Nanobody design against bacterial aspartate 1-decarboxylase

The target was bacterial aspartate 1-decarboxylase, the enzyme that converts aspartate to beta-alanine.

Target sequence: MLRTFLRAKIHRARVTRCDMDYVGSVSIDRDLLEACDLLPLEQVDVYNITRGTRLTTYCIPGPPGSGEIGLNGAAAHLAKVGDLVIVAAYCHLDREDIPHHRARIVLVDGANRVAQVREQTPFDLPDQEA

The site combined an acidic helical stretch (Asp31, Glu34, Ala35), the following loop (Asp37 to Leu39), a loop at Pro64 and a largely nonpolar segment from Val114 to Val117.

Starting nanobody: EVQLLESGGGEVQPGGSLRLSCAASGFTVSDYQMSWYRQAPGKQREWVSTITRSGSTSYAESVKGRFTISRDNAKNTLYLQMSSLRAEDTAVYYCAKARIGGSSSYYDYRDYWGQGTLVTVKP

Predicted starting complex, target first:
Amino acid sequence: MLRTFLRAKIHRARVTRCDMDYVGSVSIDRDLLEACDLLPLEQVDVYNITRGTRLTTYCIPGPPGSGEIGLNGAAAHLAKVGDLVIVAAYCHLDREDIPHHRARIVLVDGANRVAQVREQTPFDLPDQEA
Amino acid sequence: EVQLLESGGGEVQPGGSLRLSCAASGFTVSDYQMSWYRQAPGKQREWVSTITRSGSTSYAESVKGRFTISRDNAKNTLYLQMSSLRAEDTAVYYCAKARIGGSSSYYDYRDYWGQGTLVTVKP
């Protein structure tokens, strides 16, 4: 039996571009993709903190170091430049893999640059053992 | 074959300095995000510092201002310059290569970690 777990998250990045005329996707600074262990074309959810909307799409690389978070195509309808978003990816784990799972969490600064990198496990969350 | 070999660890007095090195082979360090992690005895490993493909650097709050990550592309080597060392910096330090990156002709999904180098800050 497979269970679905958070694999990777970019936390509270700012949308830098919305372009309804381009091919649908979320364009993400390649530095952020690499920090978050996200591959081009990988499915991601985008949770818009500012507007409360959500969408599922795939990621493509933007210029490294640019801070780019671009919502393209249909995704651009659900956001505006300056919105805060969470980009999340999930994985499917068998029972024997769950104890070893480490989700990759990237926190960004005001320019969408990597500020902190964390790893979290299902058994290592702040309130899990208390 | 990808290899990461850490060196430069040792014993040091509080307030002292060490420079850790991570010699890489099988890939070009500037083509990948590179990081340092550490693990103190009985604790989970923690992120220390990252240098991105574009050259941007970031640091854990506990080391910011005291540690500097850099790379030397000619020597294919990653460095961690540590200064103002404290007892809580005692740990095995690991060099890590990101899974993704590199040129279009080579693409590797696995995390690569070195064997680690021990840093001991005496009380």
């Amino acid at each position: 039996m497979l269970r679905t777990f958070l694999r990777a998250k970019i936390h509270r990045a700012r949308v830098t571009r919305c372009d309804m005329d381009y091919v649908g996707s979320v364009s993400i600074d390649r530095d952020l993709l690499e920090a978050c262990d996200l591959l081009p074309l990988e499915q991601v959810d985008v949770y818009n903190i500012t507007r409360g909307t959500r969408l599922t799409t795939y990621c493509i690389p933007g210029p490294p170091g640019s801070g780019e978070i671009g919502l393209n195509g249909a995704a651009a309808h659900l956001a505006k430049v300056g919105d805060l978003v969470i980009v999340a990816a999930y994985c499917h784990l068998d029972r024997e893999d769950i104890p070893h799972h480490r989700a990759r969490i990237v926190l960004v600064d005001g320019a969408n640059r990597v500020a902190q990198v964390r790893e979290q496990t299902p058994f290592d969350l702040p309130d899990q053992e208390a | 074959e990808v290899q990461l070999l850490e060196s430069g660890g040792g014993e040091v007095q509080p307030g002292g300095s060490l420079r850790l090195s991570c010699a890489a082979s099988g890939f070009t360090v500037s083509d990948y995000q590179m990081s340092w992690y550490r693990q103190a005895p009985g604790k989970q490993r923690e992120w220390v510092s990252t240098i991105t493909r574009s050259g941007s650097t970031s640091y854990a709050e506990s080391v910011k201002g005291r540690f500097t990550i850099s790379r030397d592309n000619a020597k294919n080597t990653l460095y961690l310059q540590m200064s103002s060392l404290r007892a809580e910096d005692t740990a095995v330090y690991y060099c890590a290569k990101a899974r993704i990156g590199g040129s279009s002709s080579y693409y590797d999904y696995r995390d690569y970690w070195g064997q680690g180098t021990l840093v001991t800050v005496k009380p």

The binder initially met the helix with CDR1 and CDR2 and the following loop with CDR3, while its framework Trp47 rested against target Gln116 and Val117. Numbering is sequential along each chain and follows no antibody scheme. Every structure and binding effect described here was predicted by computation, and none was measured. Each round made substitutions in the best binder so far, called the reference.

Round 1. S58D, R99H and Y107R were made together. Binder Ser58 had rested against target Val114 and Ala115, Arg99 had formed a salt bridge with target Asp37, and Tyr107 had touched target Leu39. The variant ranked far worse than the reference and could not be placed reliably. Losing the bridge while adding a carboxylate near an acidic helix may have contributed.

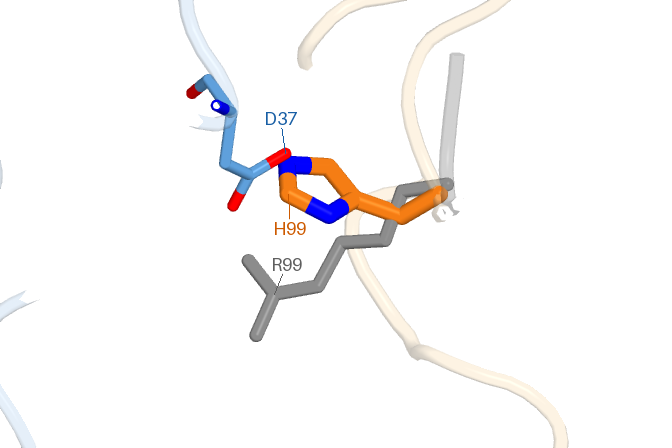
R99H overlaid on the earlier pose near target Asp37, with the old side chain gray, the new one orange and target residues blue. In every panel, a dashed line is a polar contact in that particular model; the text follows the consensus of the predictions, so the two can differ.

Round 2. G101R and D111L changed two CDR3 residues that had only grazed the target, at Glu34 and Arg104 respectively. The predicted effect was negative, and the pose was uncertain. Such faint contacts explained little, although replacing glycine with arginine could have restricted the loop.

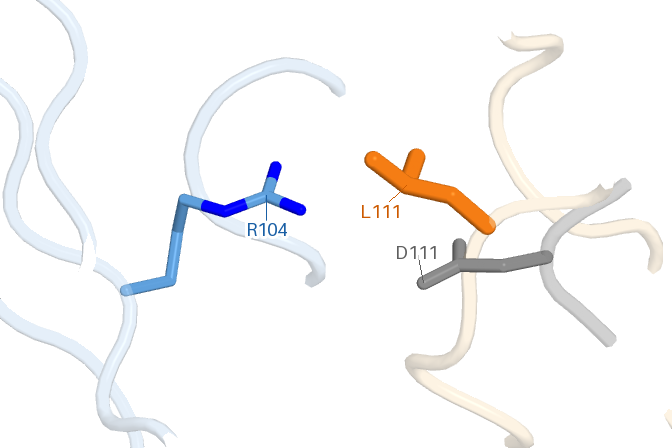
D111L overlaid on the earlier pose beside target Arg104.

Round 3. S54R was combined with R99S and I100D. Binder Ser54 had hydrogen-bonded to target Asp31, Arg99 had paired with target Asp37, and Ile100 had leaned on target Glu34 and Leu39. This design ranked worse, with no dependable pose. CDR3 had lost a positive charge and gained a negative one, probably a poor match for the acidic surface.

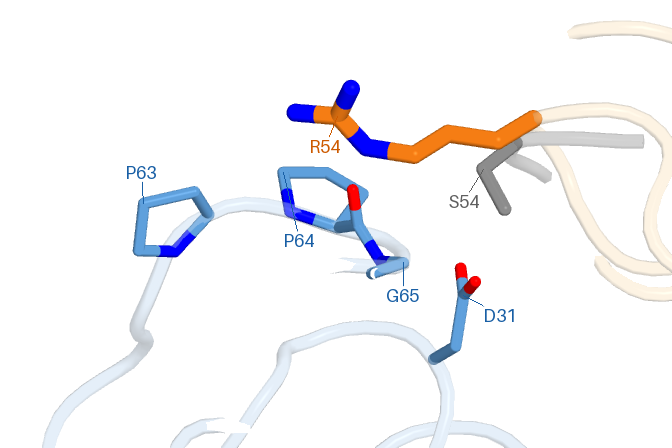
S54R on the earlier pose, with target Asp31 and Pro64.

Round 4. R53K, A98R and G101N all lay near target Glu34, which had formed a salt bridge with binder Arg53 and brushed binder Ala98 and Gly101. A strongly negative effect was predicted, and no clear placement emerged. Lysine kept the charge, so the cause may have been its different hydrogen-bonding geometry or crowding by the larger CDR3 residues.

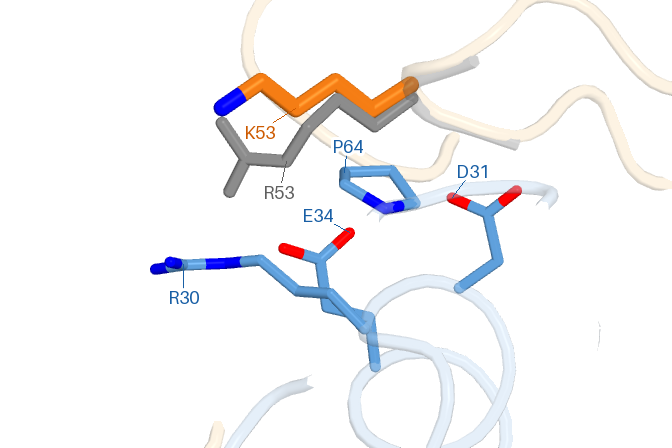
R53K on the earlier pose, with target Arg30, Asp31 and Glu34.

Round 5. Y107R and Y109N replaced two CDR3 tyrosines that had lain against target Leu39. The ranking was essentially unchanged, and the starting design remained the reference. Neither new residue kept a stable contact, while a few interactions elsewhere rearranged. The two rings therefore seemed dispensable, which also made Y107R a less likely cause of the loss in round 1.

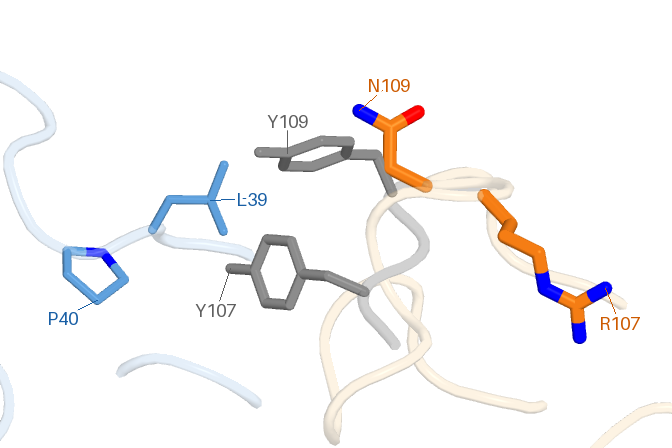
Y107R and Y109N near target Leu39 and Pro40.

Round 6. R99L and I100T altered the binder's salt-bridge partner for target Asp37 and the isoleucine beside target Glu34 and Leu39. The pair ranked worse and left the binding geometry unresolved. Leucine cannot pair with a carboxylate, and threonine offers less nonpolar surface, so either could have been responsible.

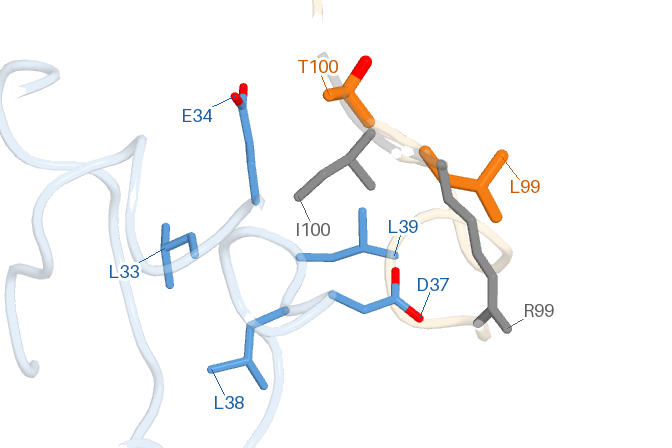
R99L and I100T on the earlier pose, with target Glu34, Asp37 and Leu39.

Round 7. T50S and S54K were made in CDR2. Binder Thr50 had skimmed target Val117, while Ser54 had hydrogen-bonded to target Asp31 and touched target Pro64. The predicted effect was large and negative, with no trustworthy pose. A long lysine may have fitted poorly where serine made short hydrogen bonds, despite a charge complementary to the aspartate.

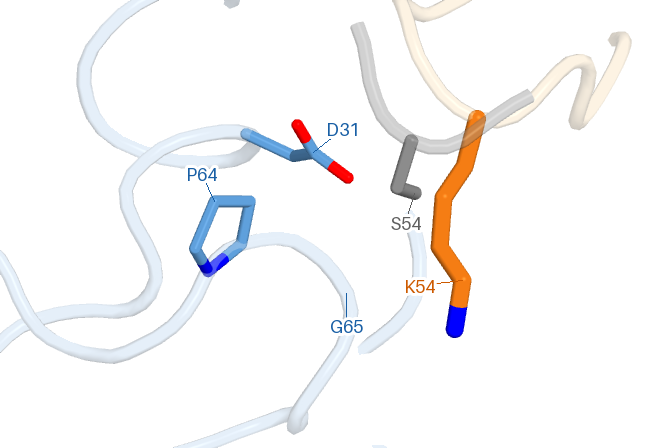
S54K beside target Asp31, Pro64 and Gly65.

Round 8. Q33R was paired with Y59H. Binder Gln33 had sat against target Glu34 and Ala35, hydrogen-bonding to the latter's backbone, and the backbone of binder Tyr59 had bonded to target Gln116. The result ranked far worse and could not be positioned with confidence. Histidine can make the same backbone bond, so arginine crowding the helix was a plausible, though unisolated, cause.

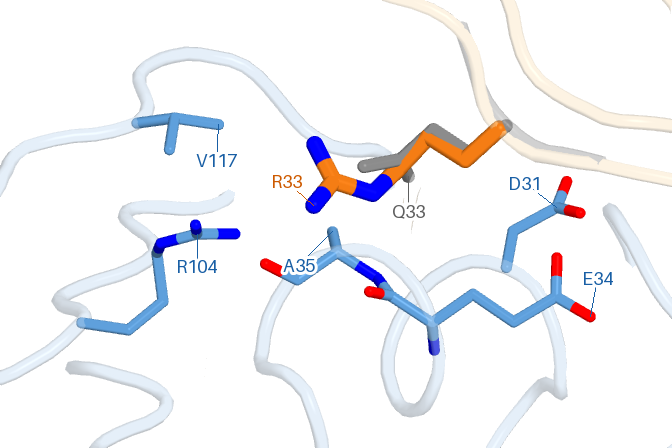
Q33R on the earlier pose, with target Asp31, Glu34 and Ala35.

Round 9. S58Y and Y107L replaced the binder serine beside target Val114 and Ala115 and the tyrosine on target Leu39. The predicted effect was positive, and this design became the reference. Binder Tyr58 hydrogen-bonded to target Asp31 and lay against target Arg113 and Val114, while Leu107 found no lasting partner. Binder Trp47 gained contact with target Val114, although Thr52 and Ser54 each lost a bond to target Asp31. Tyrosine's ability to span two parts of the site probably helped, but it was not tested alone.

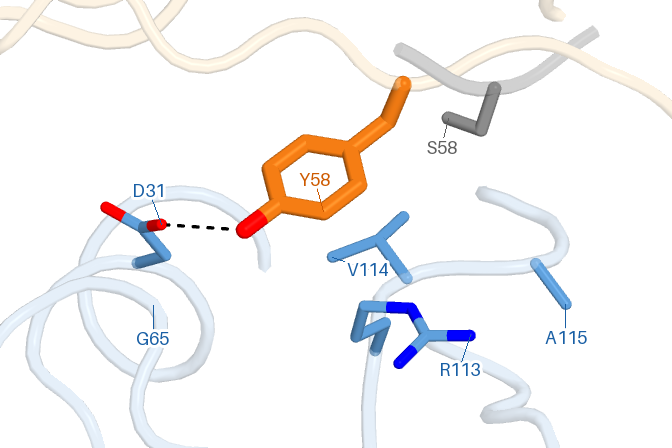
S58Y among target Asp31, Arg113 and Val114.

Round 10. I100K and D111W were made in CDR3. Binder Ile100 had by now nestled against target Glu34, Asp37, Leu38 and Leu39, and binder Asp111 had sat near the like-charged target Glu119. The design ranked far worse, without a reliable pose. Any relief of repulsion was apparently outweighed, perhaps by lost nonpolar packing or by the bulk of tryptophan.

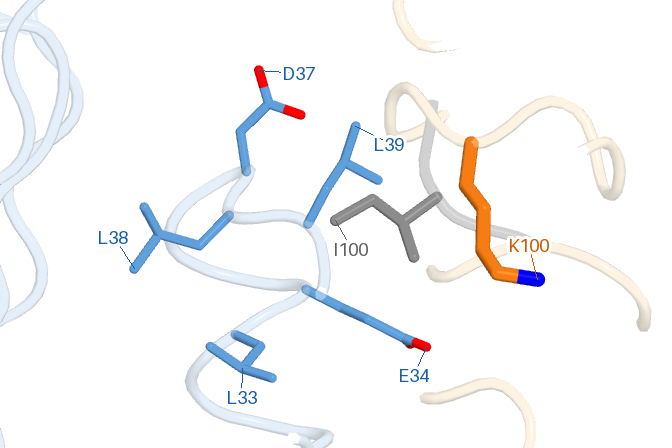
I100K on the earlier pose, with target Glu34, Asp37, Leu38 and Leu39.

Round 11. R53Q and R99E replaced the binder arginines that had paired with target Glu34 and Asp37, respectively. The prediction was strongly negative, and the placement was uncertain. Neutralizing one arginine and reversing the other's charge probably undid the electrostatic match with the site.

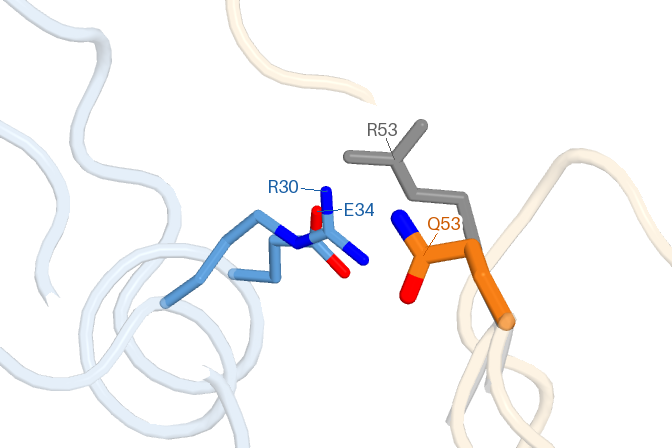
R53Q on the earlier pose, with target Arg30 and Glu34.

Round 12. Q33L, I100V and G101S were made together. Binder Gln33 had touched target Glu34 and bonded to the target backbone at Asp31 and Ala35. Binder Ile100 had contacted target Glu34 and Asp37 to Leu39, and Gly101 had lacked a stable partner. The variant ranked better and became the reference. In a shifted pose, Leu33 rested on target Glu34 and Ala35, Val100 met target Asp37 and Leu39, and Ser101 grazed that leucine. Binder Thr52 regained its bond to target Asp31, and Arg53 added a backbone bond and packing with target Glu34. Compact nonpolar side chains may have let the binder settle better on the helix.

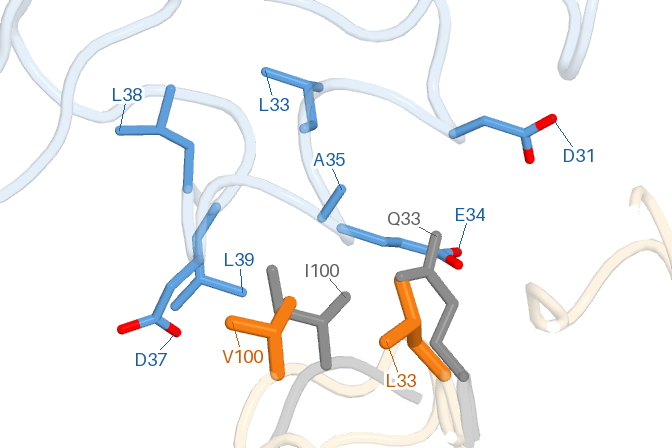
Q33L and I100V with target Glu34, Ala35, Asp37 and Leu39.

Round 13. L33Y and S56D changed the binder leucine on target Glu34 and Ala35 and a serine that had hydrogen-bonded to target Asp31. This pair ranked far worse and gave no credible pose. Tyrosine may have been too large against the helix, and aspartate would have put one carboxylate opposite another.

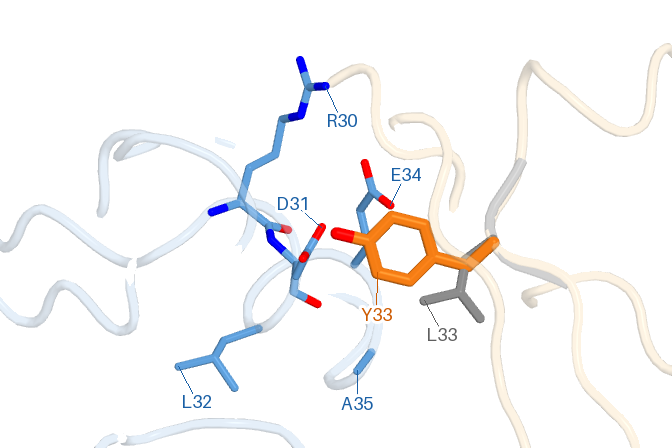
L33Y on the earlier pose, with target Asp31, Glu34 and Ala35.

Round 14. S56K and R99Y replaced the binder's hydrogen-bonding serine at target Asp31 and its arginine at target Asp37. A large negative effect was predicted, and new contacts could not be assigned. The added lysine apparently did not make up for the lost arginine, suggesting that the position of a charge mattered more than the total.

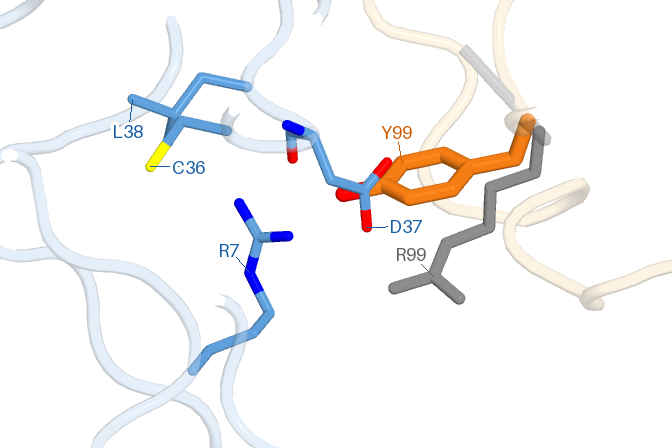
R99Y on the earlier pose, with target Arg7 and Asp37.

Round 15. T52S was combined with A98L. Binder Thr52 had touched and hydrogen-bonded to target Asp31, whereas Ala98 had made no persistent contact. The predicted effect was positive, and both substitutions entered the reference. Ser52 kept the threonine's interactions, and Leu98 lightly touched target Arg104. The backbone of binder Thr57 gained a bond to target Arg113, while binder Arg53 lost its backbone bond to target Glu34 and Ser54 its bond to target Asp31. A small adjustment of fit was possible, but these exchanges did not clearly explain the gain.

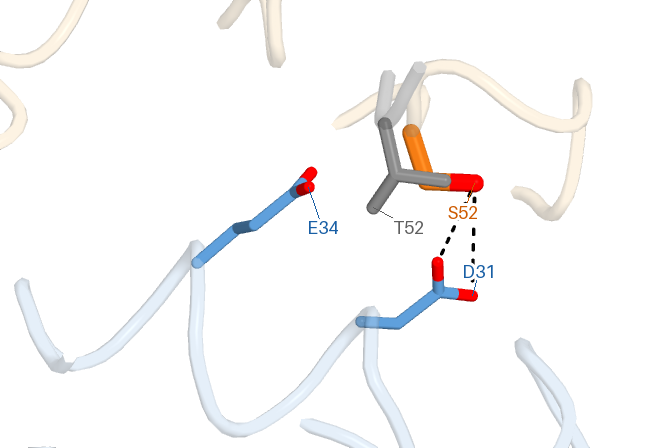
T52S beside target Asp31 and Glu34.

Round 16. S104Y and Y106G changed two CDR3 residues that had held no regular contact with the target. The predicted effect was about neutral, so the reference was kept. Neither replacement engaged the target either, consistent with this stretch lying outside the interface.

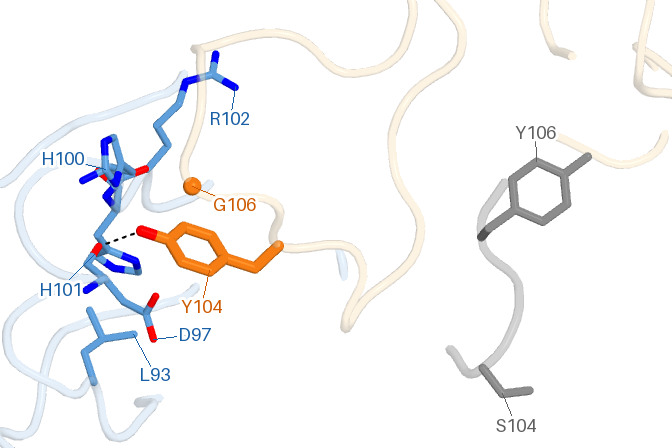
S104Y and Y106G near target Leu93, Asp97 and His100, with the old binder overlaid on the new pose.

Round 17. S54M and S56G replaced two CDR2 serines, the first resting on target Pro64 and the second bonded to target Asp31. The variant ranked far worse, and its pose was undetermined. Glycine removed a hydroxyl that suited the aspartate, and methionine may have been too long for position 54, as lysine and arginine may have been.

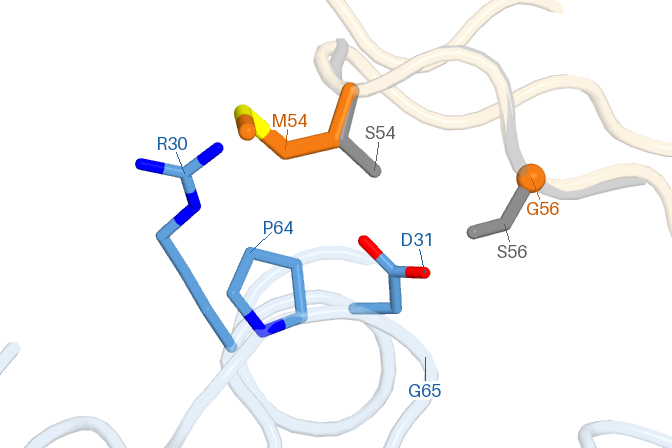
S54M and S56G on the earlier pose, with target Asp31 and Pro64.

Round 18. S105G and Y106G removed two CDR3 side chains that had lacked consistent target partners. The design ranked better and became the reference. The glycines made no stable contacts either, so contacts did not explain the result. Added flexibility might have eased the fit of the neighboring loop residues.

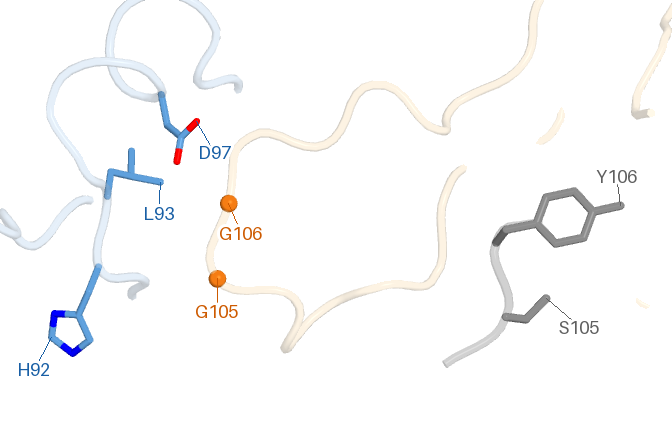
S105G and Y106G near target His92, Leu93 and Asp97, with the old binder overlaid on the new pose.

The round 18 design was the best overall. It carried Q33L, T52S, S58Y, A98L, I100V, G101S, S105G, Y106G and Y107L, ranked far better than the start and had a confidently predicted interface.

Final nanobody: EVQLLESGGGEVQPGGSLRLSCAASGFTVSDYLMSWYRQAPGKQREWVSTISRSGSTYYAESVKGRFTISRDNAKNTLYLQMSSLRAEDTAVYYCAKLRVSGSSGGLDYRDYWGQGTLVTVKP

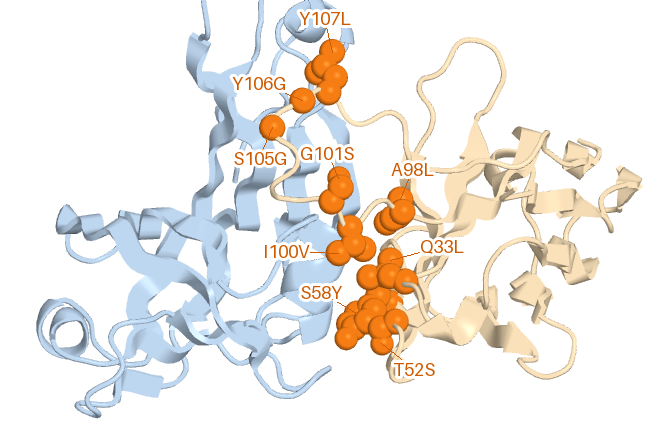
The final complex, with the target pale blue, the binder pale orange and side chains that differ from the start as orange spheres.

The predictions favored a binder that surrounded target Asp31 with hydroxyl groups, supplied by Ser52, Ser56 and Tyr58. They also favored keeping binder Arg53 opposite target Glu34 and Arg99 opposite target Asp37. In the final model, Arg99 also paired with target Glu119, binder Asp111 paired with target Arg104, and the backbones of binder Ser101 and Gly102 bonded to target Asp37.

For packing, the preferred binder placed aromatic Trp47 and Tyr58 along target Arg113 to Val117 and a small Ser54 beside target Pro64. Moderate aliphatic side chains suited binder positions 33, 98 and 100, while glycines were accommodated at 105 and 106.

The predictions argued against replacing either arginine, putting long side chains at binder position 54, placing arginine or tyrosine at 33, adding carboxylates at 56 or 58, or making position 100 polar or charged. Because substitutions were always tested in combination, each of these preferences remained an inference.